The surface this binder covers on the hemerythrin-like domain-containing protein of a Myxococcales bacterium is mostly helical, with glutamates set among leucine and valine side chains and a tryptophan-bearing loop at one end. The binder is a 92-residue miniprotein.

Target sequence: MGEVRDRVLAMHRELRCELAEVQRWARGAAVAPAEVPELRARLRALLLDFRVVLDAEEELLAPVLLGLDDWGPLRVLELHEQHEVQRGLVESILVRAANMGSAHALTVETDRLMLGLFRQGEEGNLREALLHDDLVLVDQSSG

Starting binder: GPSKKEKVKKYKERIKKRFKRRIKILAEFFRPDDDDDDDDDDDDDDDDDDDEVDDIFNPVFRRVIRIFEKMLDFVEEKFPDDDDDDDDDDDD

Computed backbone of the complex, before any changes:
């Protein structure tokens, strides 16, 4: 139980760090036009990593949530709903960003990703992942 | 403490509120820009939308609705007959 929680939280922290780095780069006043393809590739790599994390989280959490109590099926449905929205946001940005040629356009998409995923994650996703930990796992550092 | 009926009502209310928020996010995030470039008399198929993004939105939207319906069904199954609405709740 604690191992699943710690693994999911670690994956989320890594994603948040990666997104913050991309966002800082995209917003930098010194993004030269020659850097745009590399910035676009970095955003794409981040989005692919996001897909991997969502799949892994679902595989790790769903069985645990299902077995918690009689409300397990509802908890799993809430997880699936959350992930469907996040997957949709990720895929939408992947399609839009594939051919963008300006740092400004990539900055807009990076900001949308931050707002759509981590705002939902700050009030919805991250709290809900921590709530799953509070409902299932020890809400304590086991060391 | 709160009765089972009060807990069910609050849980359904939370599910509906969550669903409305999710649909709003999907609609705002997936909406194509509201440009009006169609300005002409169909020279050809005039099918110039970004159907790749729309092809993502509709299935996601349908799946979210389906999950929401399953959530409500689960809550109702958990508490059958909680609203046989009897207008005679007296406790005098």
């Amino acid at each position: 139980m604690g191992e699943v929680r710690d693994r999911v939280l670690a994956m989320h922290r890594e994603l948040r760090c990666e997104l913050a780095e991309v966002q800082r780069w995209a917003r930098g006043a010194a993004v030269a036009p020659a850097e745009v393809p590399e910035l676009r590739a970095r955003l794409r790599a981040l989005l692919l990593d996001f897909r991997v994390v969502l799949d892994a989280e679902e595989e790790l959490l769903a069985p645990v949530l299902l077995g918690l109590d009689d409300w397990g099926p509802l908890r799993v449905l809430e997880l699936h709903e959350q992930h469907e929205v996040q997957r949709g946001l990720v895929e939408s940005i992947l399609v839009r960003a594939a051919n963008m040629g300006s740092a400004h356009a990539l900055t807009v998409e990076t900001d949308r990703l931050m707002l759509g995923l981590f705002r939902q994650g700050e009030e919805g996703n991250l709290r809900e992942a921590l709530l799953h930990d509070d409902l299932v796992l020890v809400d304590q550092s086991s060391g | 403490g709160p009765s089972k009926k009060e807990k069910v009502k609050k849980y359904k209310e939370r599910i509906k509120k969550r669903f409305k928020r999710r649909i709003k996010i999907l609609a705002e995030f997936f909406r194509p820009d509201d440009d009006d470039d169609d300005d002409d008399d169909d020279d050809d198929d005039d099918d110039d939308d970004d159907d790749e993004v729309d092809d993502i939105f509709n299935p996601v939207f349908r799946r979210v609705i389906r999950i929401f319906e399953k959530m409500l069904d689960f809550v109702e199954e958990k508490f059958p007959d909680d609203d046989d609405d009897d207008d005679d709740d007296d406790d005098d």

All structures and changes in binding described here are computed from modelled interfaces, not measured. Each candidate makes substitutions in the incumbent, the best binder so far, and is compared with it.

The first candidate changes arginine 22 to isoleucine and phenylalanine 29 to tryptophan, both in the binder's first helix. The arginine rests on target Glu81, and the phenylalanine on Leu89, Ile93 and Arg112. Predicted binding is essentially unchanged, and the starting design stays. The isoleucine adds target Val85, while the tryptophan keeps Leu89 and reaches Gly116 but leaves Ile93, so gains and losses may cancel.

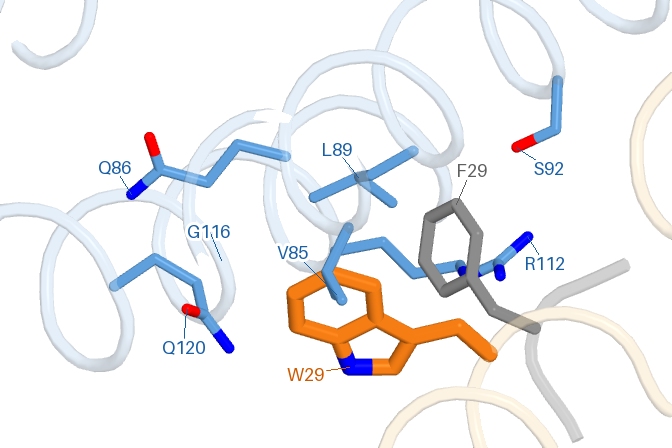
Phenylalanine 29 to tryptophan, with the old side chain gray, the new one orange, and target residues including Leu89, Arg112 and Gly116 blue. The close-ups each come from a single predicted structure, whose polar contacts are dashed; the discussion ignores those that don't recur across predictions.

In the third helix, the next candidate changes arginine 63 to isoleucine and phenylalanine 74 to asparagine. The arginine forms a salt bridge with target Glu84, and the ring lies against Trp71, Pro73 and Leu74. The pair is predicted to impair binding severely. No reliable bound arrangement emerges; losing the charge pair, the nonpolar cover or both could be responsible.

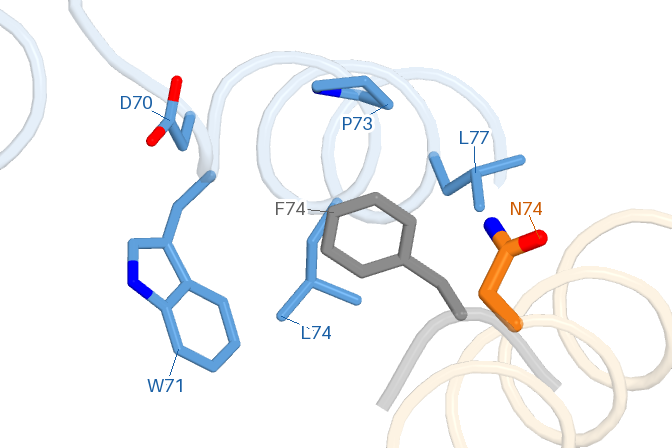
Phenylalanine 74 to asparagine, overlaid on the earlier pose near target Trp71, Pro73 and Leu74.

Four substitutions come together: arginine 22 to threonine, isoleucine 67 to asparagine, methionine 71 to histidine and phenylalanine 79 to leucine. Binder Arg22 touches target Glu81, and the loop residue Phe79 touches target Trp71. From the third helix, Ile67 and Met71 jointly cover target Leu74, Leu77, Glu78, His80 and Glu81. Predicted binding is greatly impaired. The binder cannot be placed with confidence, plausibly because polar groups now face the target's leucines, though no substitution is isolated.

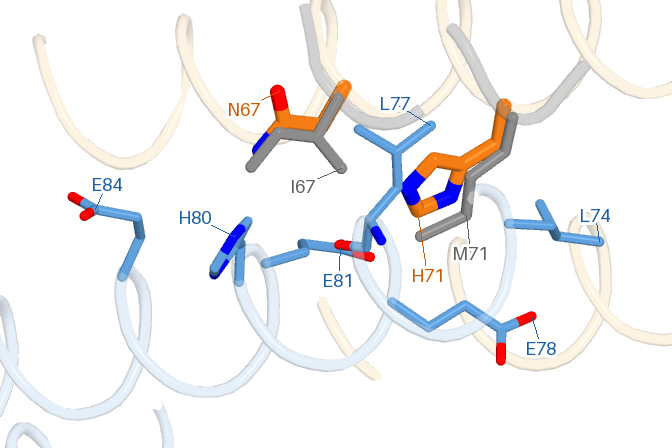
Methionine 71 to histidine and isoleucine 67 to asparagine, near target Leu74, Leu77 and Glu81.

Another candidate changes isoleucine 56 to lysine and lysine 78 to alanine. The isoleucine, in a loop, contacts target Glu91 and Val95; the third-helix lysine lies on Trp71 and pairs with Asp70. This is predicted to impair binding. Neither replacement holds a steady contact, and the binder shifts, its Arg18 trading a salt bridge with target Glu81 for one with Glu78. The original side chains may help keep the helices in register.

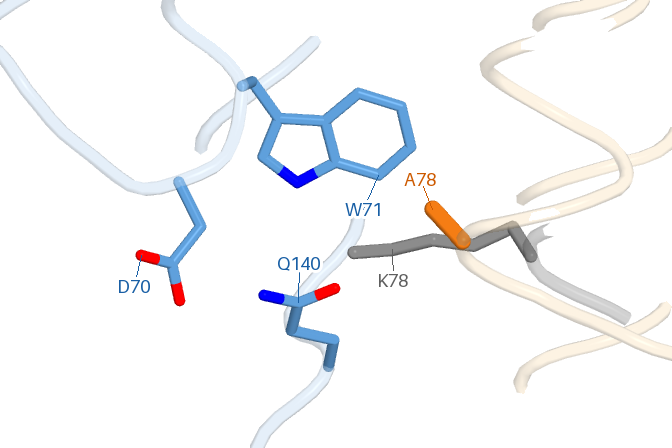
Lysine 78 to alanine, beside target Asp70 and Trp71.

The following candidate combines isoleucine 15 to leucine, leucine 26 to isoleucine, phenylalanine 30 to methionine and lysine 78 to tyrosine. On the target, the first of these residues grazes Leu74, the second meets Val85, the third covers Gly88 and Ser92, and the fourth engages Asp70 and Trp71. The model predicts a large impairment of binding. Contact with Val85 survives, but the methionine misses Ser92 and the tyrosine keeps neither Trp71 nor the salt bridge, losses that probably add up.

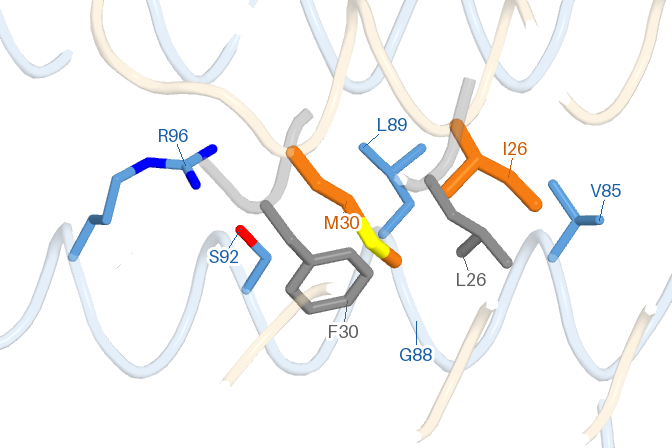
Phenylalanine 30 to methionine and leucine 26 to isoleucine, facing target Val85, Gly88 and Ser92.

Next come arginine 22 to asparagine and aspartate 33 to leucine. The arginine leans on target Glu81, while the aspartate, in a loop, has no lasting partner. The pair is predicted to improve binding, and this candidate becomes the incumbent. The asparagine hydrogen-bonds to target Glu81 and touches Val85, the leucine meets Arg112, and binder Arg14 gains a salt bridge to target Glu78. A short amide may fit here better than a long arginine, although either substitution could supply the gain.

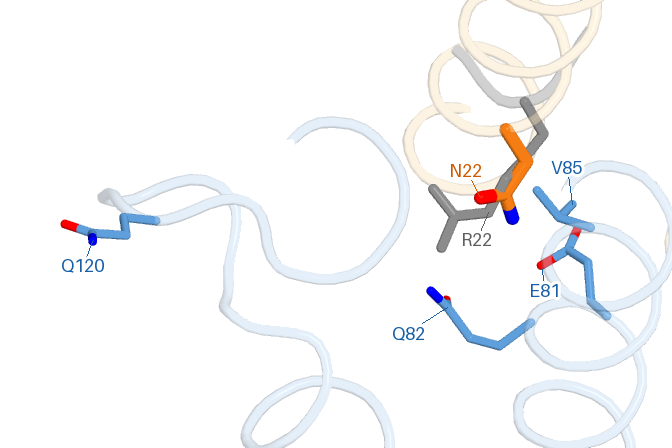
Arginine 22 to asparagine, near target Glu81 and Val85.

On this background, a candidate changes phenylalanine 19 to arginine and phenylalanine 29 to methionine. The former only brushes target Glu81; the latter sits against Leu89, Ile93 and Arg112. Binding is predicted to be impaired. The arginine finds no stable partner, and the methionine, despite backbone hydrogen bonds to target Arg96 and Arg112, packs against Leu89 alone. Reduced nonpolar contact is one possible cause.

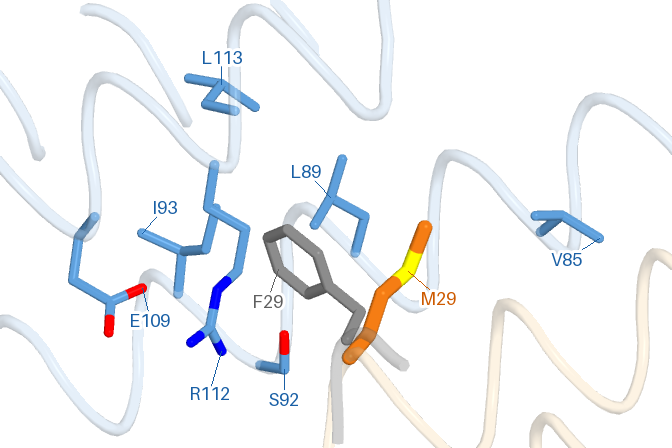
Phenylalanine 29 to methionine, near target Leu89, Ile93 and Arg112.

Arginine 21 to alanine and glutamate 28 to glutamine alter first-helix residues that offer little beyond the glutamate's glancing contact with target Arg112. Predicted binding holds level, and neither is kept. The glutamine's backbone hydrogen-bonds to Arg112, perhaps offset by losses elsewhere, including the contact of binder Phe30 with target Gly88.

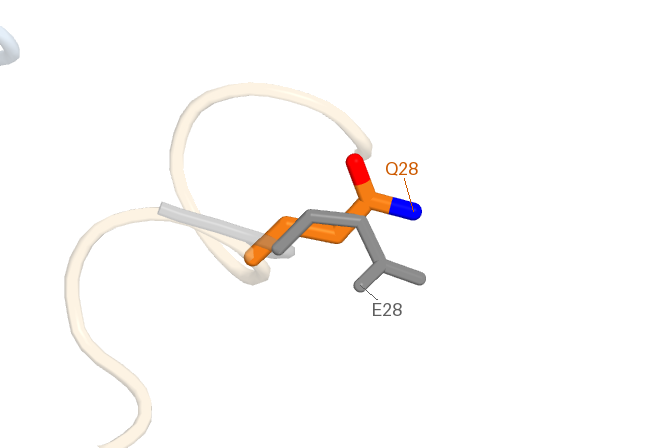
Glutamate 28 to glutamine, with no target residue near enough to draw.

A broader candidate changes arginine 21 to glutamine, phenylalanine 29 to glutamine, methionine 71 to glutamine and phenylalanine 79 to leucine. The arginine has no steady contact, while the others respectively cover the target around Leu89, Leu77 and Trp71. Together they are predicted to impair binding sharply, and no dependable complex results. As with histidine earlier, a polar replacement for binder Met71 is a suspect, but both came with other substitutions.

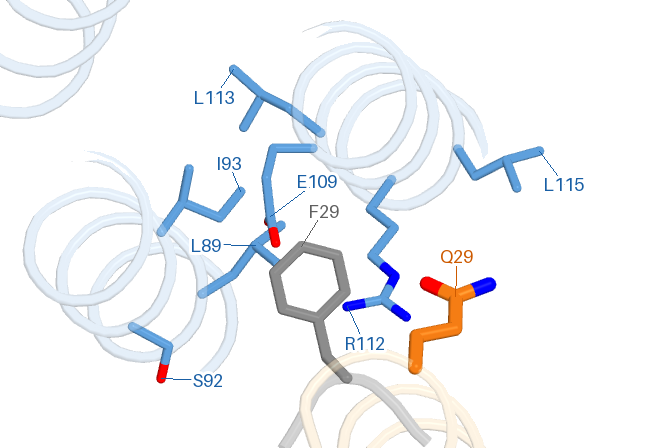
Phenylalanine 29 to glutamine, beside target Leu89, Ile93 and Arg112.

Isoleucine 25 to valine shortens a first-helix residue that skims target Val85, and leucine 33 to arginine replaces one resting on Arg112. The model sees no appreciable change in binding, so the incumbent stands. The valine still skims Val85 and the arginine loses the Arg112 contact, suggesting that binder Leu33 matters less than Asn22, which arrived with it.

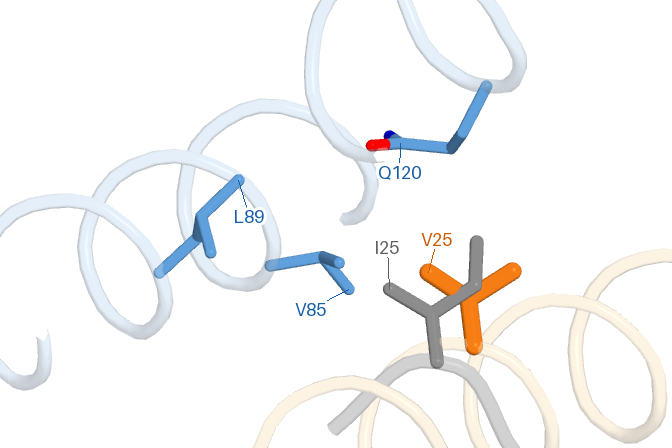
Isoleucine 25 to valine, near target Val85 and Leu89.

The next set is tyrosine 11 to glutamine, phenylalanine 29 to glutamine, aspartate 50 to asparagine and valine 60 to tyrosine. The first-helix tyrosine contacts target Trp71 and Val138, and the phenylalanine the Leu89 patch. The second-helix aspartate has no steady partner, and the third-helix valine touches target Gly88. Binding is predicted to improve, and all four are carried forward.

Binder Tyr60 now spans target Glu84, Arg87, Gly88 and Glu91, plausibly because glycine leaves room for a broad ring. Binder Gln29 hydrogen-bonds to the backbone of target Val85 and Leu89, whereas Gln11 keeps only faint contacts. Credit cannot be divided, but the binder evidently tolerates glutamine at position 29 in this setting.

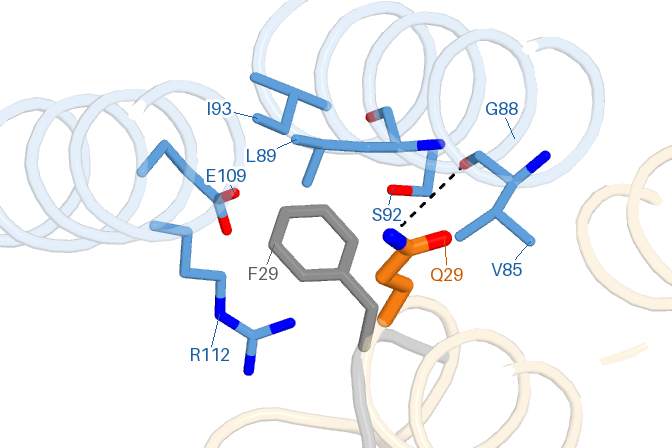
Phenylalanine 29 to glutamine, among target Val85, Leu89, Ser92 and Arg112.

Glutamine 29 to arginine then replaces that hydrogen-bonding amide, while phenylalanine 79 to isoleucine replaces a ring on target Trp71. Predicted binding is about the same, and neither is adopted. The arginine retains target Leu89 but approaches the like-charged Arg112, and the isoleucine loses Trp71. A new hydrogen bond from binder Lys78 to the backbone of target Asp70 may compensate.

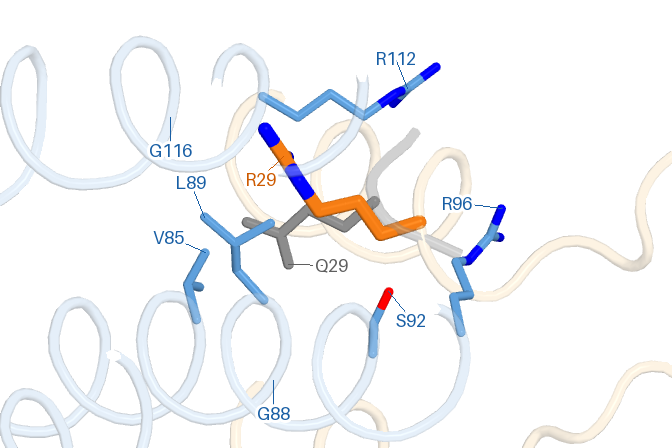
Glutamine 29 to arginine, near target Leu89, Arg96 and Arg112.

Another pairing is isoleucine 25 to phenylalanine with phenylalanine 79 to methionine, at positions touching target Val85 and Trp71 respectively. It is predicted to improve binding and becomes the incumbent. The new ring extends across target Val85, Leu89, Gly116 and Arg119, while the methionine makes no steady contact and binder Gln29 loses its hydrogen bonds to the target backbone. The ring's wider coverage is the likelier source of the gain, though it is not tested alone.

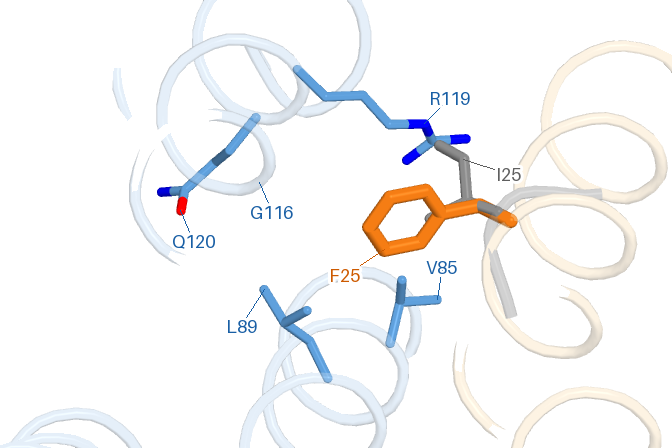
Isoleucine 25 to phenylalanine, facing target Val85, Leu89, Gly116 and Arg119.

Aspartate 46 to methionine and aspartate 85 to alanine affect binder loop residues with no settled target contact. They leave predicted binding much as it was and are not retained. Neither new side chain engages the target, which probably explains the indifference.

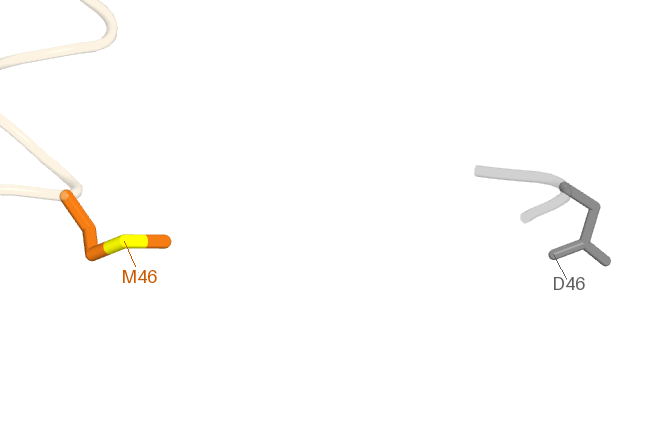
Aspartate 46 to methionine, with the old binder overlaid on the new pose and no target residue within drawing range.

Valine 53 to glycine, in the second helix, and glutamate 76 to aspartate, in the third, likewise replace residues lacking a steady partner. Little change in binding is predicted, and the incumbent remains. Both positions stay disengaged; binder Arg21 moves against the like-charged target Arg119 without evident net cost.

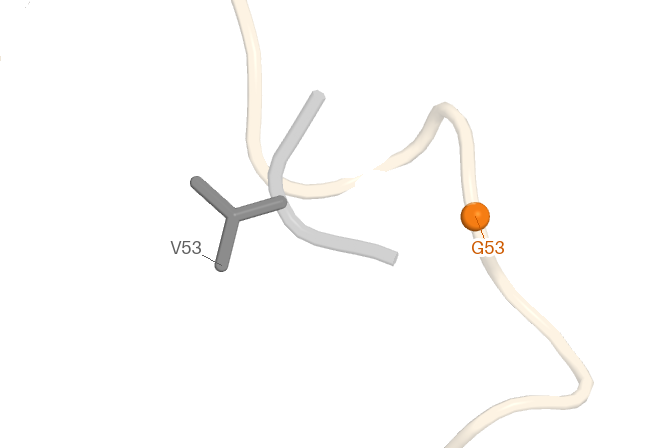
Valine 53 to glycine, with the old binder overlaid on the new pose and no target residue close enough to show.

Within the first helix, a candidate changes phenylalanine 19 to arginine, arginine 21 to phenylalanine, phenylalanine 25 to tyrosine and leucine 26 to alanine. In that order, the old residues brush target Glu81, form a salt bridge with Glu123, cover the patch around Leu89 and Gly116, and touch Val85 and Gly88. The combination is predicted to impair binding heavily. No trustworthy placement is found, so contacts cannot identify the cause, although both candidates with arginine at position 19 fare poorly.

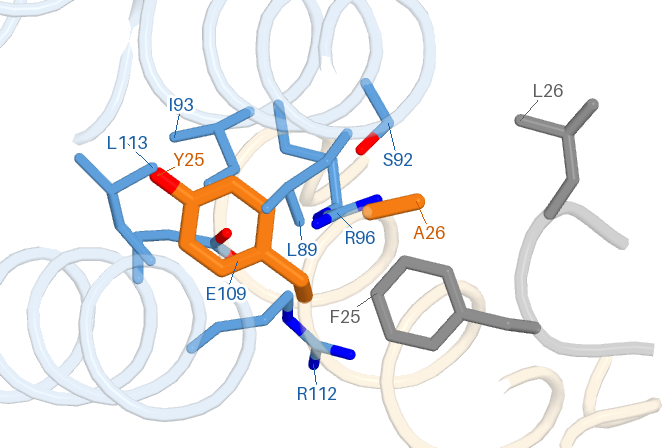
Phenylalanine 25 to tyrosine and leucine 26 to alanine, overlaid on the earlier pose near target Leu89, Ser92 and Arg112.

The best design overall is the incumbent that introduced Phe25 and Met79, and it also carries Gln11, Asn22, Gln29, Leu33, Asn50 and Tyr60. It is predicted to bind far better than the starting design, with a confidently modelled interface.

Its sequence: GPSKKEKVKKQKERIKKRFKRNIKFLAEQFRPLDDDDDDDDDDDDDDDDNDEVDDIFNPYFRRVIRIFEKMLDFVEEKMPDDDDDDDDDDDD

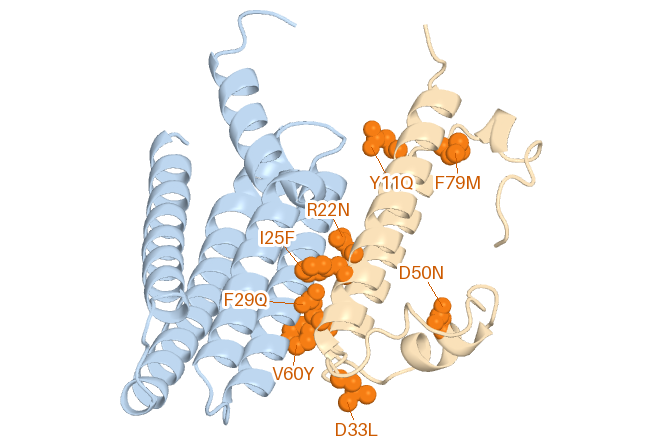
The whole final complex, with the target pale blue, the binder pale orange and side chains that differ from the start as orange spheres.

For this target, the predictions favor two binder helices that combine nonpolar cover with well-placed charges. Binder Ile67, Met71 and Phe74 cover the stretch around target Trp71, Leu74 and Leu77, while Leu26 and Phe30 lie over target Val85, Gly88 and Ser92. Aromatic rings at binder positions 25 and 60 accompany gains, apparently by filling the space over target glycines. The acidic residues suit polar partners: binder Arg14, Arg18, Arg21 and Arg63 pair with target Glu78, Glu81, Glu123 and Glu84 respectively, the short amide of Asn22 bonds to target Glu81, and binder Lys78 holds the Asp70 loop.

Binder positions 29 and 79 accept several side chains, depending on their company, and substitutions away from the interface offer little. Because substitutions always come in groups, the cautions are inferences: avoid polar replacements at binder positions 67, 71 and 74, loss of positive charge at 63 and 78, reduced packing at 26, 30 and 56, and arginine at 19.